# A minibinder at the strand edge of a bacterial N-acetyltransferase

An arginine stood out at this site, projecting from a helix beside a largely hydrophobic β-strand. Its charged tip offered a partner for acidic groups, and its aliphatic stem a surface for packing. It belonged to the target, a bacterial N-acetyltransferase family protein.

Target sequence: MYNYYIINTVVTFEQETVSSADVVERIAGVHQAGLPWLVAELADGPPAESAAAPADGPSQQAPPELAPETSSPELVGYAYATGWKSRPAYRYTTEVSVYVAPGREGLGVGSALYGRLLPEIASLGIHVALGGITLPNIGSVALHEKFGFHKVAHLEEVGFKFGRWIDVGYWQRTL

Starting 63-residue minibinder: MSLDFLESEYTEVEVSEEELRRLLKEYYEEKRNNPDEDILILLMPLKNGNFRIRVYRRKKKKR

All structures and binding effects described here were computed, and none was tested by experiment.

In the starting model, binder Ile39, Ile41 and Leu43 formed backbone hydrogen bonds with target Ala43, Glu41 and Val39, respectively, pairing the binder's second strand with the target strand. The arginine, Arg116, formed a salt bridge with binder Glu12 and lay near binder Arg52 and Arg54. Each variant was compared with the parent sequence, meaning the best design up to that point.

## 1. Y27W and I41L

The predicted binding outlook for Y27W with I41L was negative. Binder Tyr27, in the helix, had only grazed target Ala43, and tryptophan found no steady partner. Leucine at strand position 41 kept the backbone bond to target Glu41, but neighboring residues lost packing against target Ala43 and Tyr5, suggesting a disturbed fit.

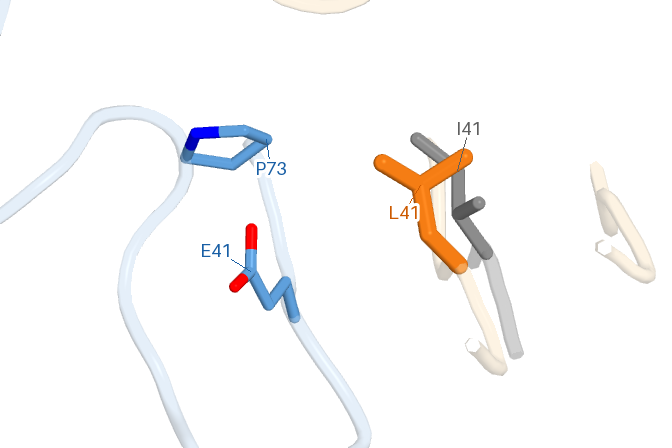
I41L near target Glu41 and Pro73, with the old side chain gray, the new one orange and target residues blue. Throughout, dashed lines are the polar contacts of just the one model drawn; the text goes by what most predictions agree on, which may be fewer bonds.

## 2. K31R and L40I

Edited by K31R and L40I, the binder was expected to bind less strongly. Arginine at helix position 31 retained lysine's packing on target Ala43 and Asp44 and added a hydrogen bond to the latter's backbone. Binder Leu40, however, had rested against target Leu42, which isoleucine scarcely reached. Branching closer to the backbone may have cost this hydrophobic contact.

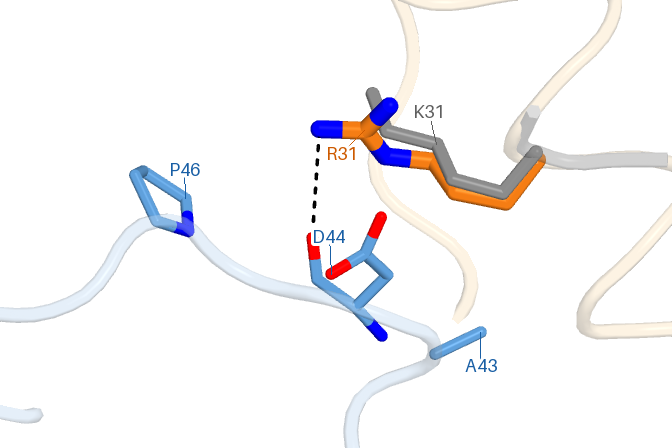
K31R beside target Ala43, Asp44 and Pro46.

## 3. K47G and F51W

With K47G and F51W made, predicted binding was comparable to that of the parent sequence. Glycine removed the contact between binder loop residue Lys47 and target His31. In the third strand, tryptophan covered target Asn3 and Ile6 as phenylalanine had, so the larger ring gained no new partner. Neither substitution was kept.

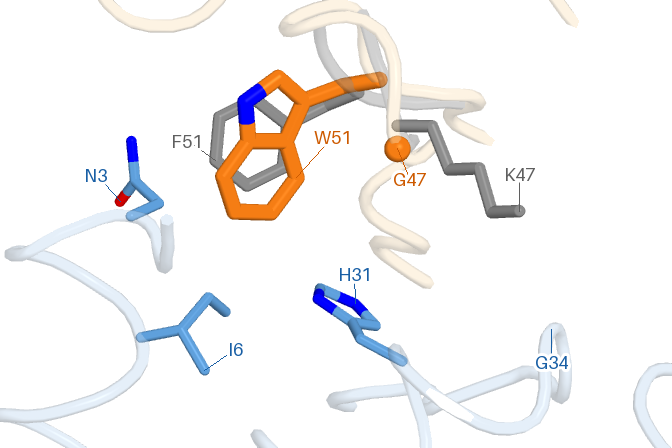
F51W and K47G with target Asn3, Ile6, His31 and Gly34.

## 4. L6H and R52F

Modeled engagement of the target by the L6H, R52F variant intensified. Histidine at loop position 6 preserved leucine's packing on target Ser111 and Phe147, reached Ala112 and hydrogen-bonded to the Ser111 backbone. At strand position 52, phenylalanine packed against target Arg116 where a like charge had stood, although binder Glu12 lost its salt bridge. Either the added loop contacts or reduced repulsion could have helped. Both substitutions entered the parent sequence.

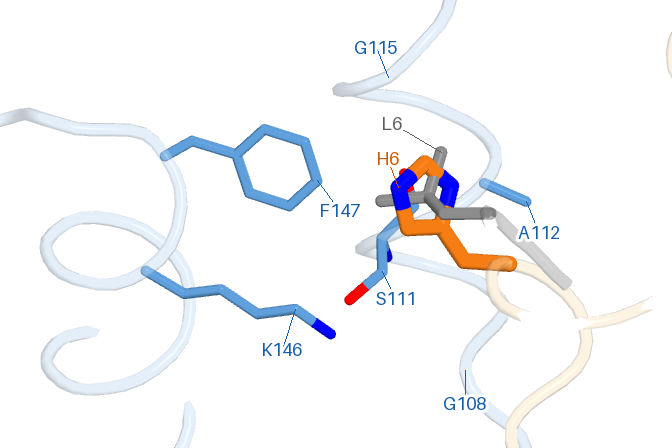
L6H among target residues including Ser111, Ala112 and Phe147.

## 5. K31A and F52R

The modeled complex suggested that K31A with F52R tightened binding. Binder Lys31 had by now packed only on target Ala43, whereas alanine touched Asp44 as well, perhaps because a methyl group fitted closely against that loop. The reversion at position 52 restored the like charge near target Arg116, and the salt bridge from binder Glu12 returned too. Phenylalanine there was evidently dispensable, and both changes were carried forward.

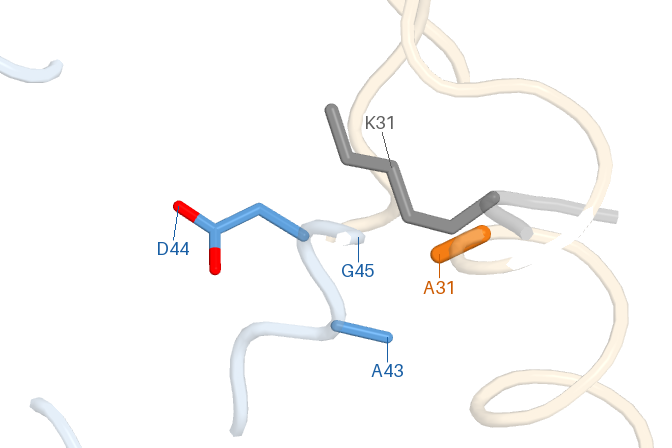
K31A against target Ala43, Asp44 and Gly45.

## 6. F5W and K60A

For F5W with K60A, the computed binding outlook was neutral. In the binder's N-terminal loop, tryptophan kept phenylalanine's contact with target Leu42, spread onto Gly108 and Ala112, and hydrogen-bonded to the Leu107 backbone. Alanine gave up the contacts of binder Lys60 with target Asp44 and Gly45. Gain and loss may have canceled, and the parent sequence stood.

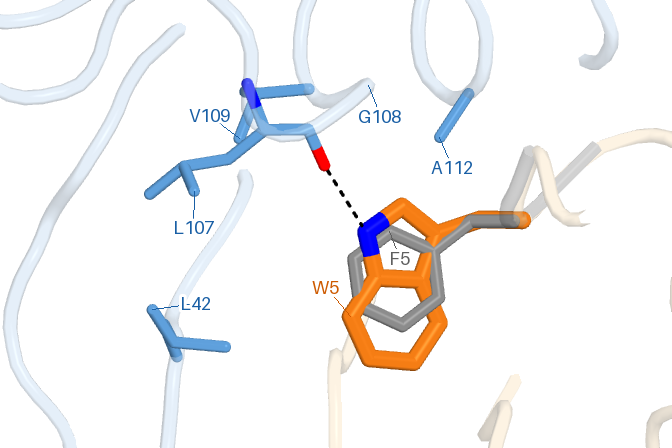
F5W near target Leu42, Leu107, Gly108 and Ala112.

## 7. E9D, L20A and K25E

Carrying E9D, L20A and K25E, the binder was predicted to bind about as strongly as before. Binder Glu9, in a loop, and Leu20, in the helix, had no persistent target contacts, while Lys25 merely brushed target Ser71. None of the replacements engaged the target, consistent with peripheral positions, and none was retained.

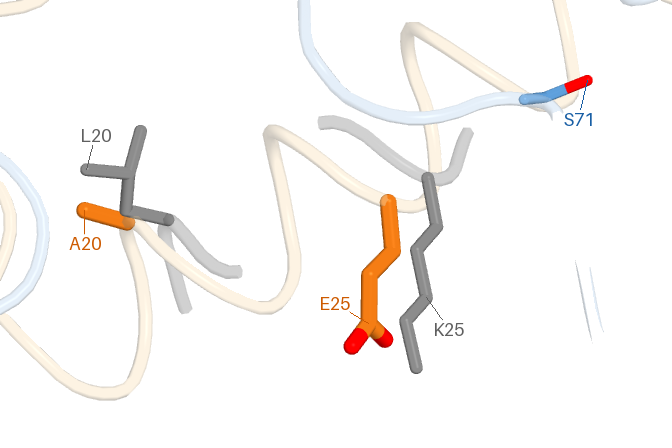
K25E and L20A with target Ser71.

## 8. P35R, I41W and M44I

When P35R, I41W and M44I were made, predicted binding was poorer. Arginine lost the faint contact of binder loop residue Pro35 with target Pro46. Tryptophan at position 41 preserved strand pairing and added contacts with target Glu41 and Ala43. Farther along the strand, isoleucine kept methionine's contact with target Leu38 but exchanged Glu120 for Arg116. Binder Leu24, Ala31 and Asp38 each lost packing, possibly because the added bulk displaced them.

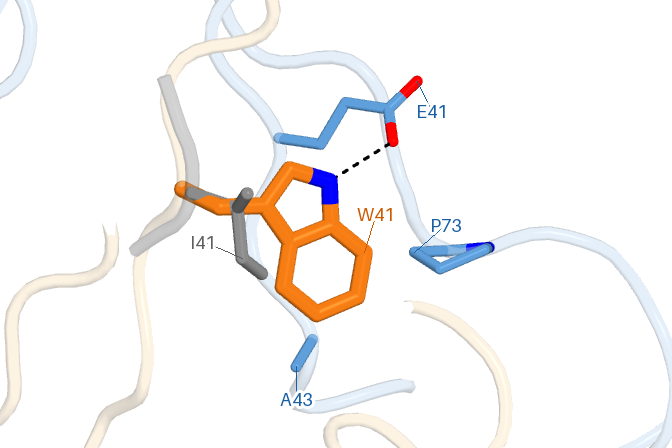
I41W beside target Glu41, Ala43 and Pro73.

## 9. D4G, L24E and L42M

Engagement by the D4G, L24E, L42M variant waned in the prediction. Glycine abolished the salt bridge from binder Asp4 to target Lys146. Glutamate at helix position 24 still touched target Pro73 and hydrogen-bonded to Tyr5, but brought a negative charge close to Glu41. Methionine at strand position 42 kept leucine's contacts with the target helix while trading Ala40 for Leu38. The charge changes offered a plausible, though unisolated, cause.

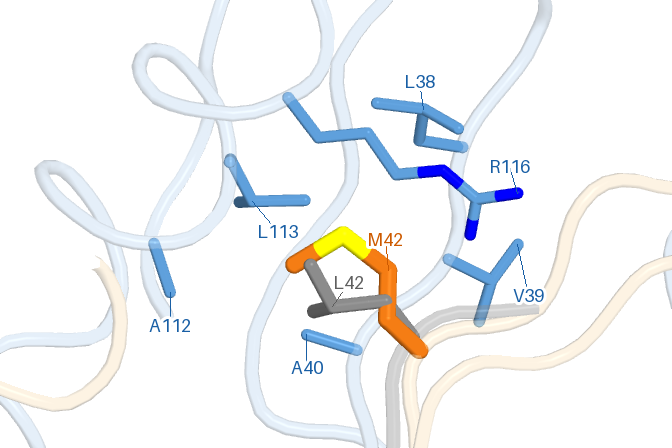
L42M among target Leu38, Ala40, Ala112, Leu113 and Arg116.

## 10. Y28R and I41F

The model indicated that Y28R with I41F loosened binding. Binder Tyr28 had packed from the helix onto target Ser71 and Ser72, whereas arginine lay against Pro73. Phenylalanine at position 41 left target Pro73 to pack on Glu41 and Ala43. Binder Leu43 also lost packing on target Val39 and Glu41, so the paired strands may have fitted less closely.

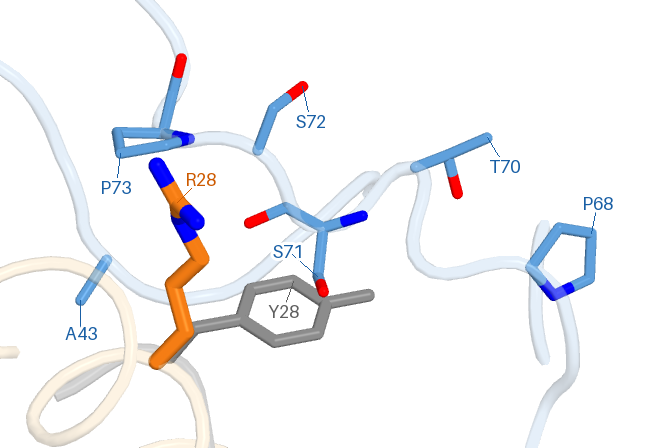
Y28R near target Ser71, Ser72 and Pro73.

## 11. E12M and R58E

The binding outlook computed for E12M with R58E was unfavorable. In the binder's first strand, methionine replaced the salt bridge to target Arg116 with a glancing contact. In the third, glutamate could not donate the hydrogen bond that arginine had made to the backbone of target Leu107. Either polar loss could have accounted for the decline.

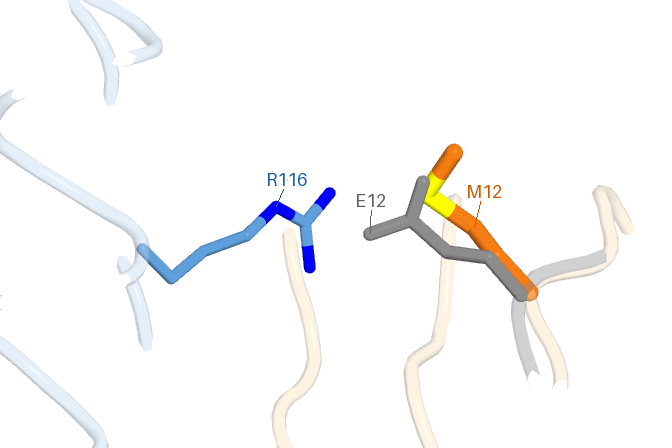
E12M beside target Arg116.

## 12. A31S and R54H

With A31S and R54H, the binder was expected to hold the target less strongly. Serine at position 31 gained a hydrogen bond to the backbone of target Ala43 but lost packing on Asp44. Histidine at strand position 54 still lay against target Arg116 without the like charge, yet the salt bridge from binder Glu12 disappeared. The charges around this arginine may have acted as a network.

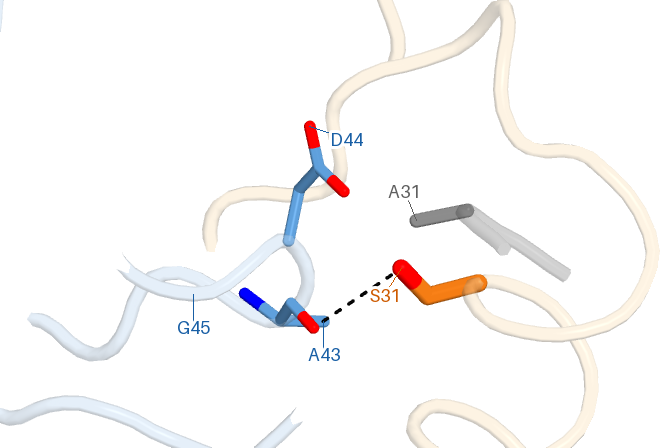
A31S against target Ala43, Asp44 and Gly45.

## 13. D4K and K60S

Once D4K and K60S were introduced, binding was predicted to be poorer. Charge reversal at binder position 4 broke the salt bridge to target Lys146, and the new lysine settled on target Leu107. Serine lost the contacts of binder Lys60 with target Asp44 and Gly45. Binder Glu7 took over the bridge to target Lys146, apparently without making up for the losses.

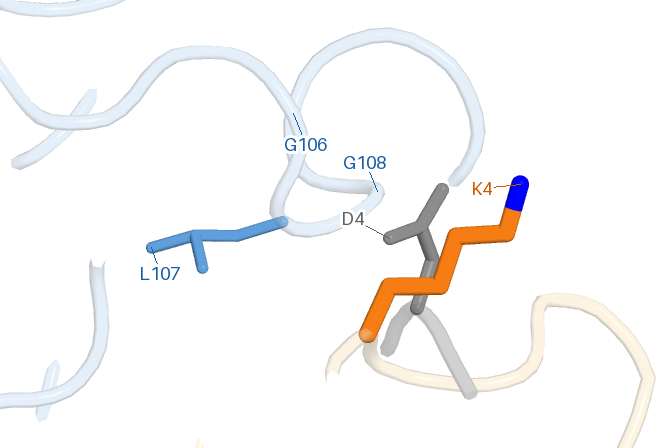
D4K near target Gly106, Leu107 and Gly108, with the old binder laid onto the new pose.

## 14. H6L and K47P

Predicted engagement by the H6L, K47P variant persisted essentially unchanged. Leucine at position 6 kept the contact with target Phe147 but not Ser111, and proline removed the marginal contacts of binder Lys47 with target His31 and Gly34. This cast doubt on any strict need for binder His6, although the parent sequence was retained.

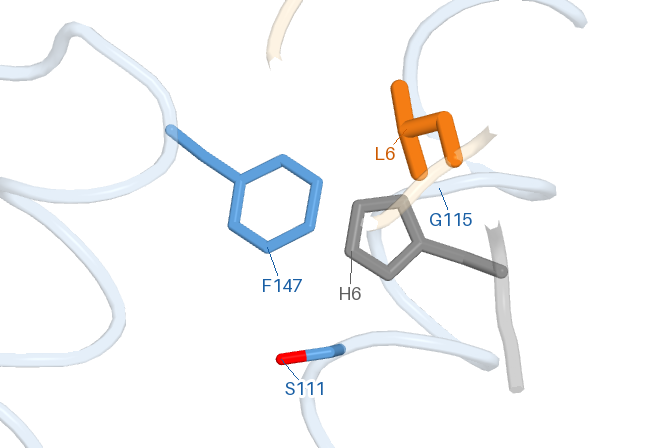
H6L near target Ser111, Gly115 and Phe147, with the old binder superimposed on the new pose.

## 15. L24Y and R54E

According to the modeled complex, L24Y with R54E weakened binding. Tyrosine at position 24 kept leucine's contact with target Pro73, added packing on Tyr5 and Glu41, and hydrogen-bonded to the latter. Glutamate at position 54 turned a like-charge pairing with target Arg116 into a salt bridge. These local gains did not explain the outcome, though binder Asp4 and His6 lost their contacts elsewhere.

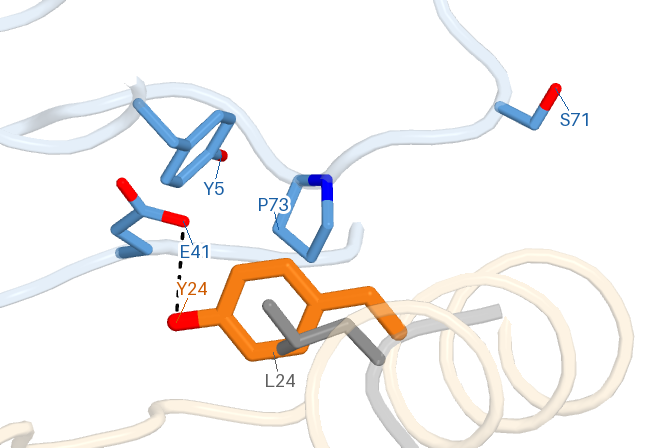
L24Y among target Tyr5, Glu41, Ser71 and Pro73.

## 16. L24W and K62Q

L24W with K62Q had a negative predicted binding outlook. Tryptophan at position 24 extended beyond target Pro73 to Glu41 and Ala43, while binder Ile41 lost its own contact with that proline. Tail position 62 had no lasting target contact in either form, making crowding by the indole the likelier explanation.

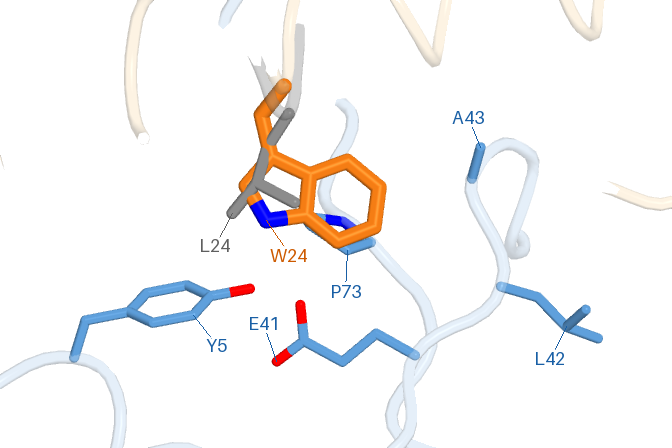
L24W among target Tyr5, Glu41, Ala43 and Pro73.

## 17. L40R, L42E and R58L

Altered by L40R, L42E and R58L, the binder was predicted to bind far less strongly. Binder Leu40 had packed on target Leu42, and binder Leu42 on target Ala40, Ala112, Leu113 and Arg116. Binder Arg58 had hydrogen-bonded to the backbone of target Leu107. The variant could not be placed reliably, so its contacts were unknown. Forcing charges onto a mostly nonpolar surface was probably costly, and the lost hydrogen-bond donor may have contributed.

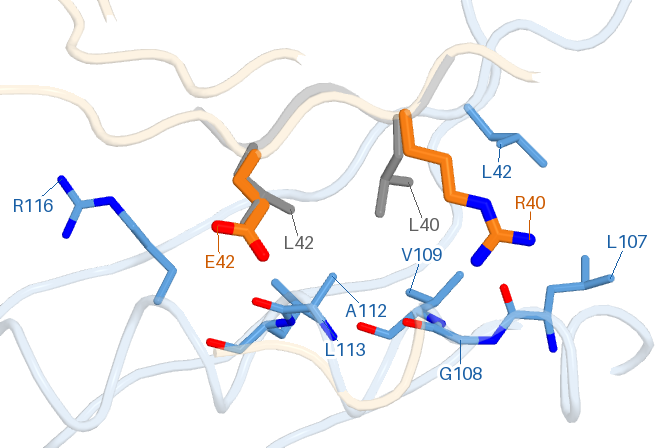
L42E and L40R near target Leu42, Ala112, Leu113 and Arg116, with the variant laid onto the earlier design's pose.

## 18. L3K, F5E and K62D

With L3K, F5E and K62D in place, predicted binding was better. None of the new residues, all in terminal loops, steadily touched the target. Binder position 5 lost its packing on target Leu42, and binder His6 left target Ser111 and Phe147, while binder Arg63 gained packing on target Leu107. The contacts did not readily explain the improvement. All three substitutions were adopted.

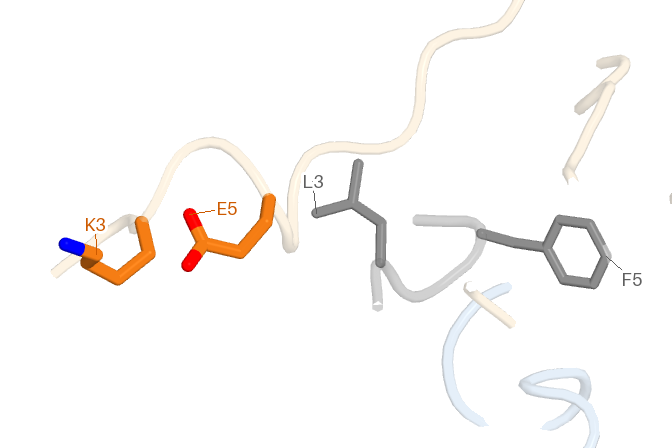
F5E and L3K, with the old binder laid onto the new pose and no target residue close enough to draw.

## 19. Y28N, L43V and F51T

Computed engagement by the Y28N, L43V, F51T variant diminished. Asparagine at position 28 touched target Ser72 and Pro73 but no longer Ser71. Valine at position 43 preserved the backbone bond to target Val39, while exchanging packing on Tyr5 and Glu41 for Ile6. Threonine at position 51 replaced aromatic packing on target Asn3 and Ile6 with a hydrogen bond to Asn3. Together, the smaller side chains probably buried less surface.

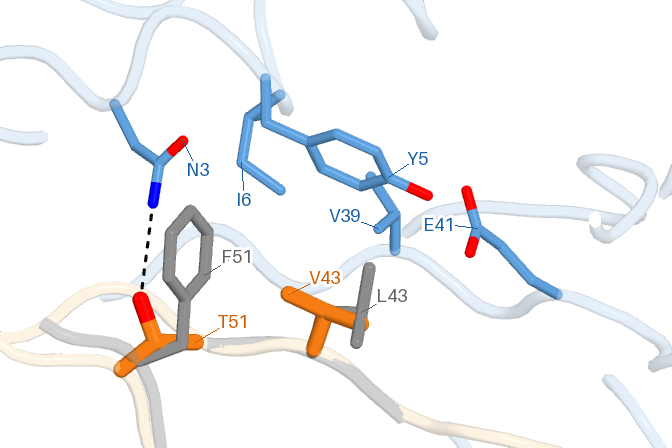
L43V and F51T with target Asn3, Tyr5, Ile6, Val39 and Glu41.

## The resulting design and the target's preferences

The best design was variant 18, which carried L3K, F5E, L6H, K31A and K62D relative to the start. It was predicted to bind far better than the starting design, with a confidently modeled interface.

Final sequence: MSKDEHESEYTEVEVSEEELRRLLKEYYEEARNNPDEDILILLMPLKNGNFRIRVYRRKKKDR

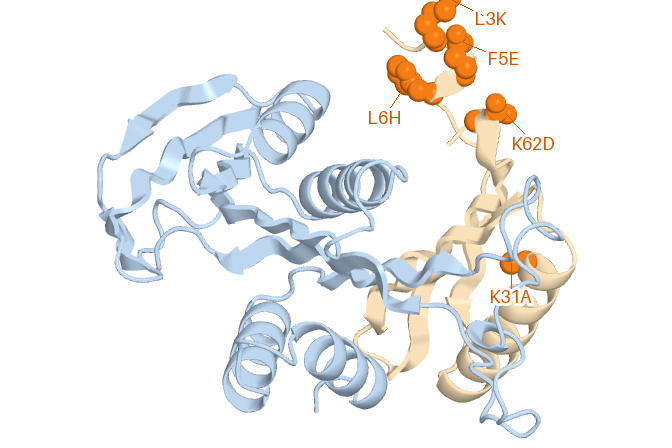
The final complex, with the target pale blue, the binder pale orange and side chains that differ from the start as orange spheres.

The predictions favored an intact central strand, with binder Ile39, Ile41 and Leu43 pairing to the target backbone and hydrophobic Leu40, Leu42 and Met44 packing alongside. Around it, they favored leucine at binder position 24 against target Tyr5 and Pro73, aromatic rings at binder positions 28 and 51, and a small alanine at 31. Preferred polar groups included an acid at binder position 12 facing target Arg116, and arginine at 58 donating a hydrogen bond to the target backbone. Because substitutions always came in groups, each preference remained an inference.

The clearest combination to avoid was charge at binder positions 40 and 42 with loss of Arg58. The predictions also disfavored every variant that replaced binder Leu24 or Ile41, even when larger rings added contacts, and both that replaced binder Arg54, despite its proximity to target Arg116. Variants lacking binder Asp4 fared worse as well, although its salt bridge was absent from the final model. Overall, the predictions favored a closely fitting aliphatic core along the paired strand, with more latitude in the terminal loops.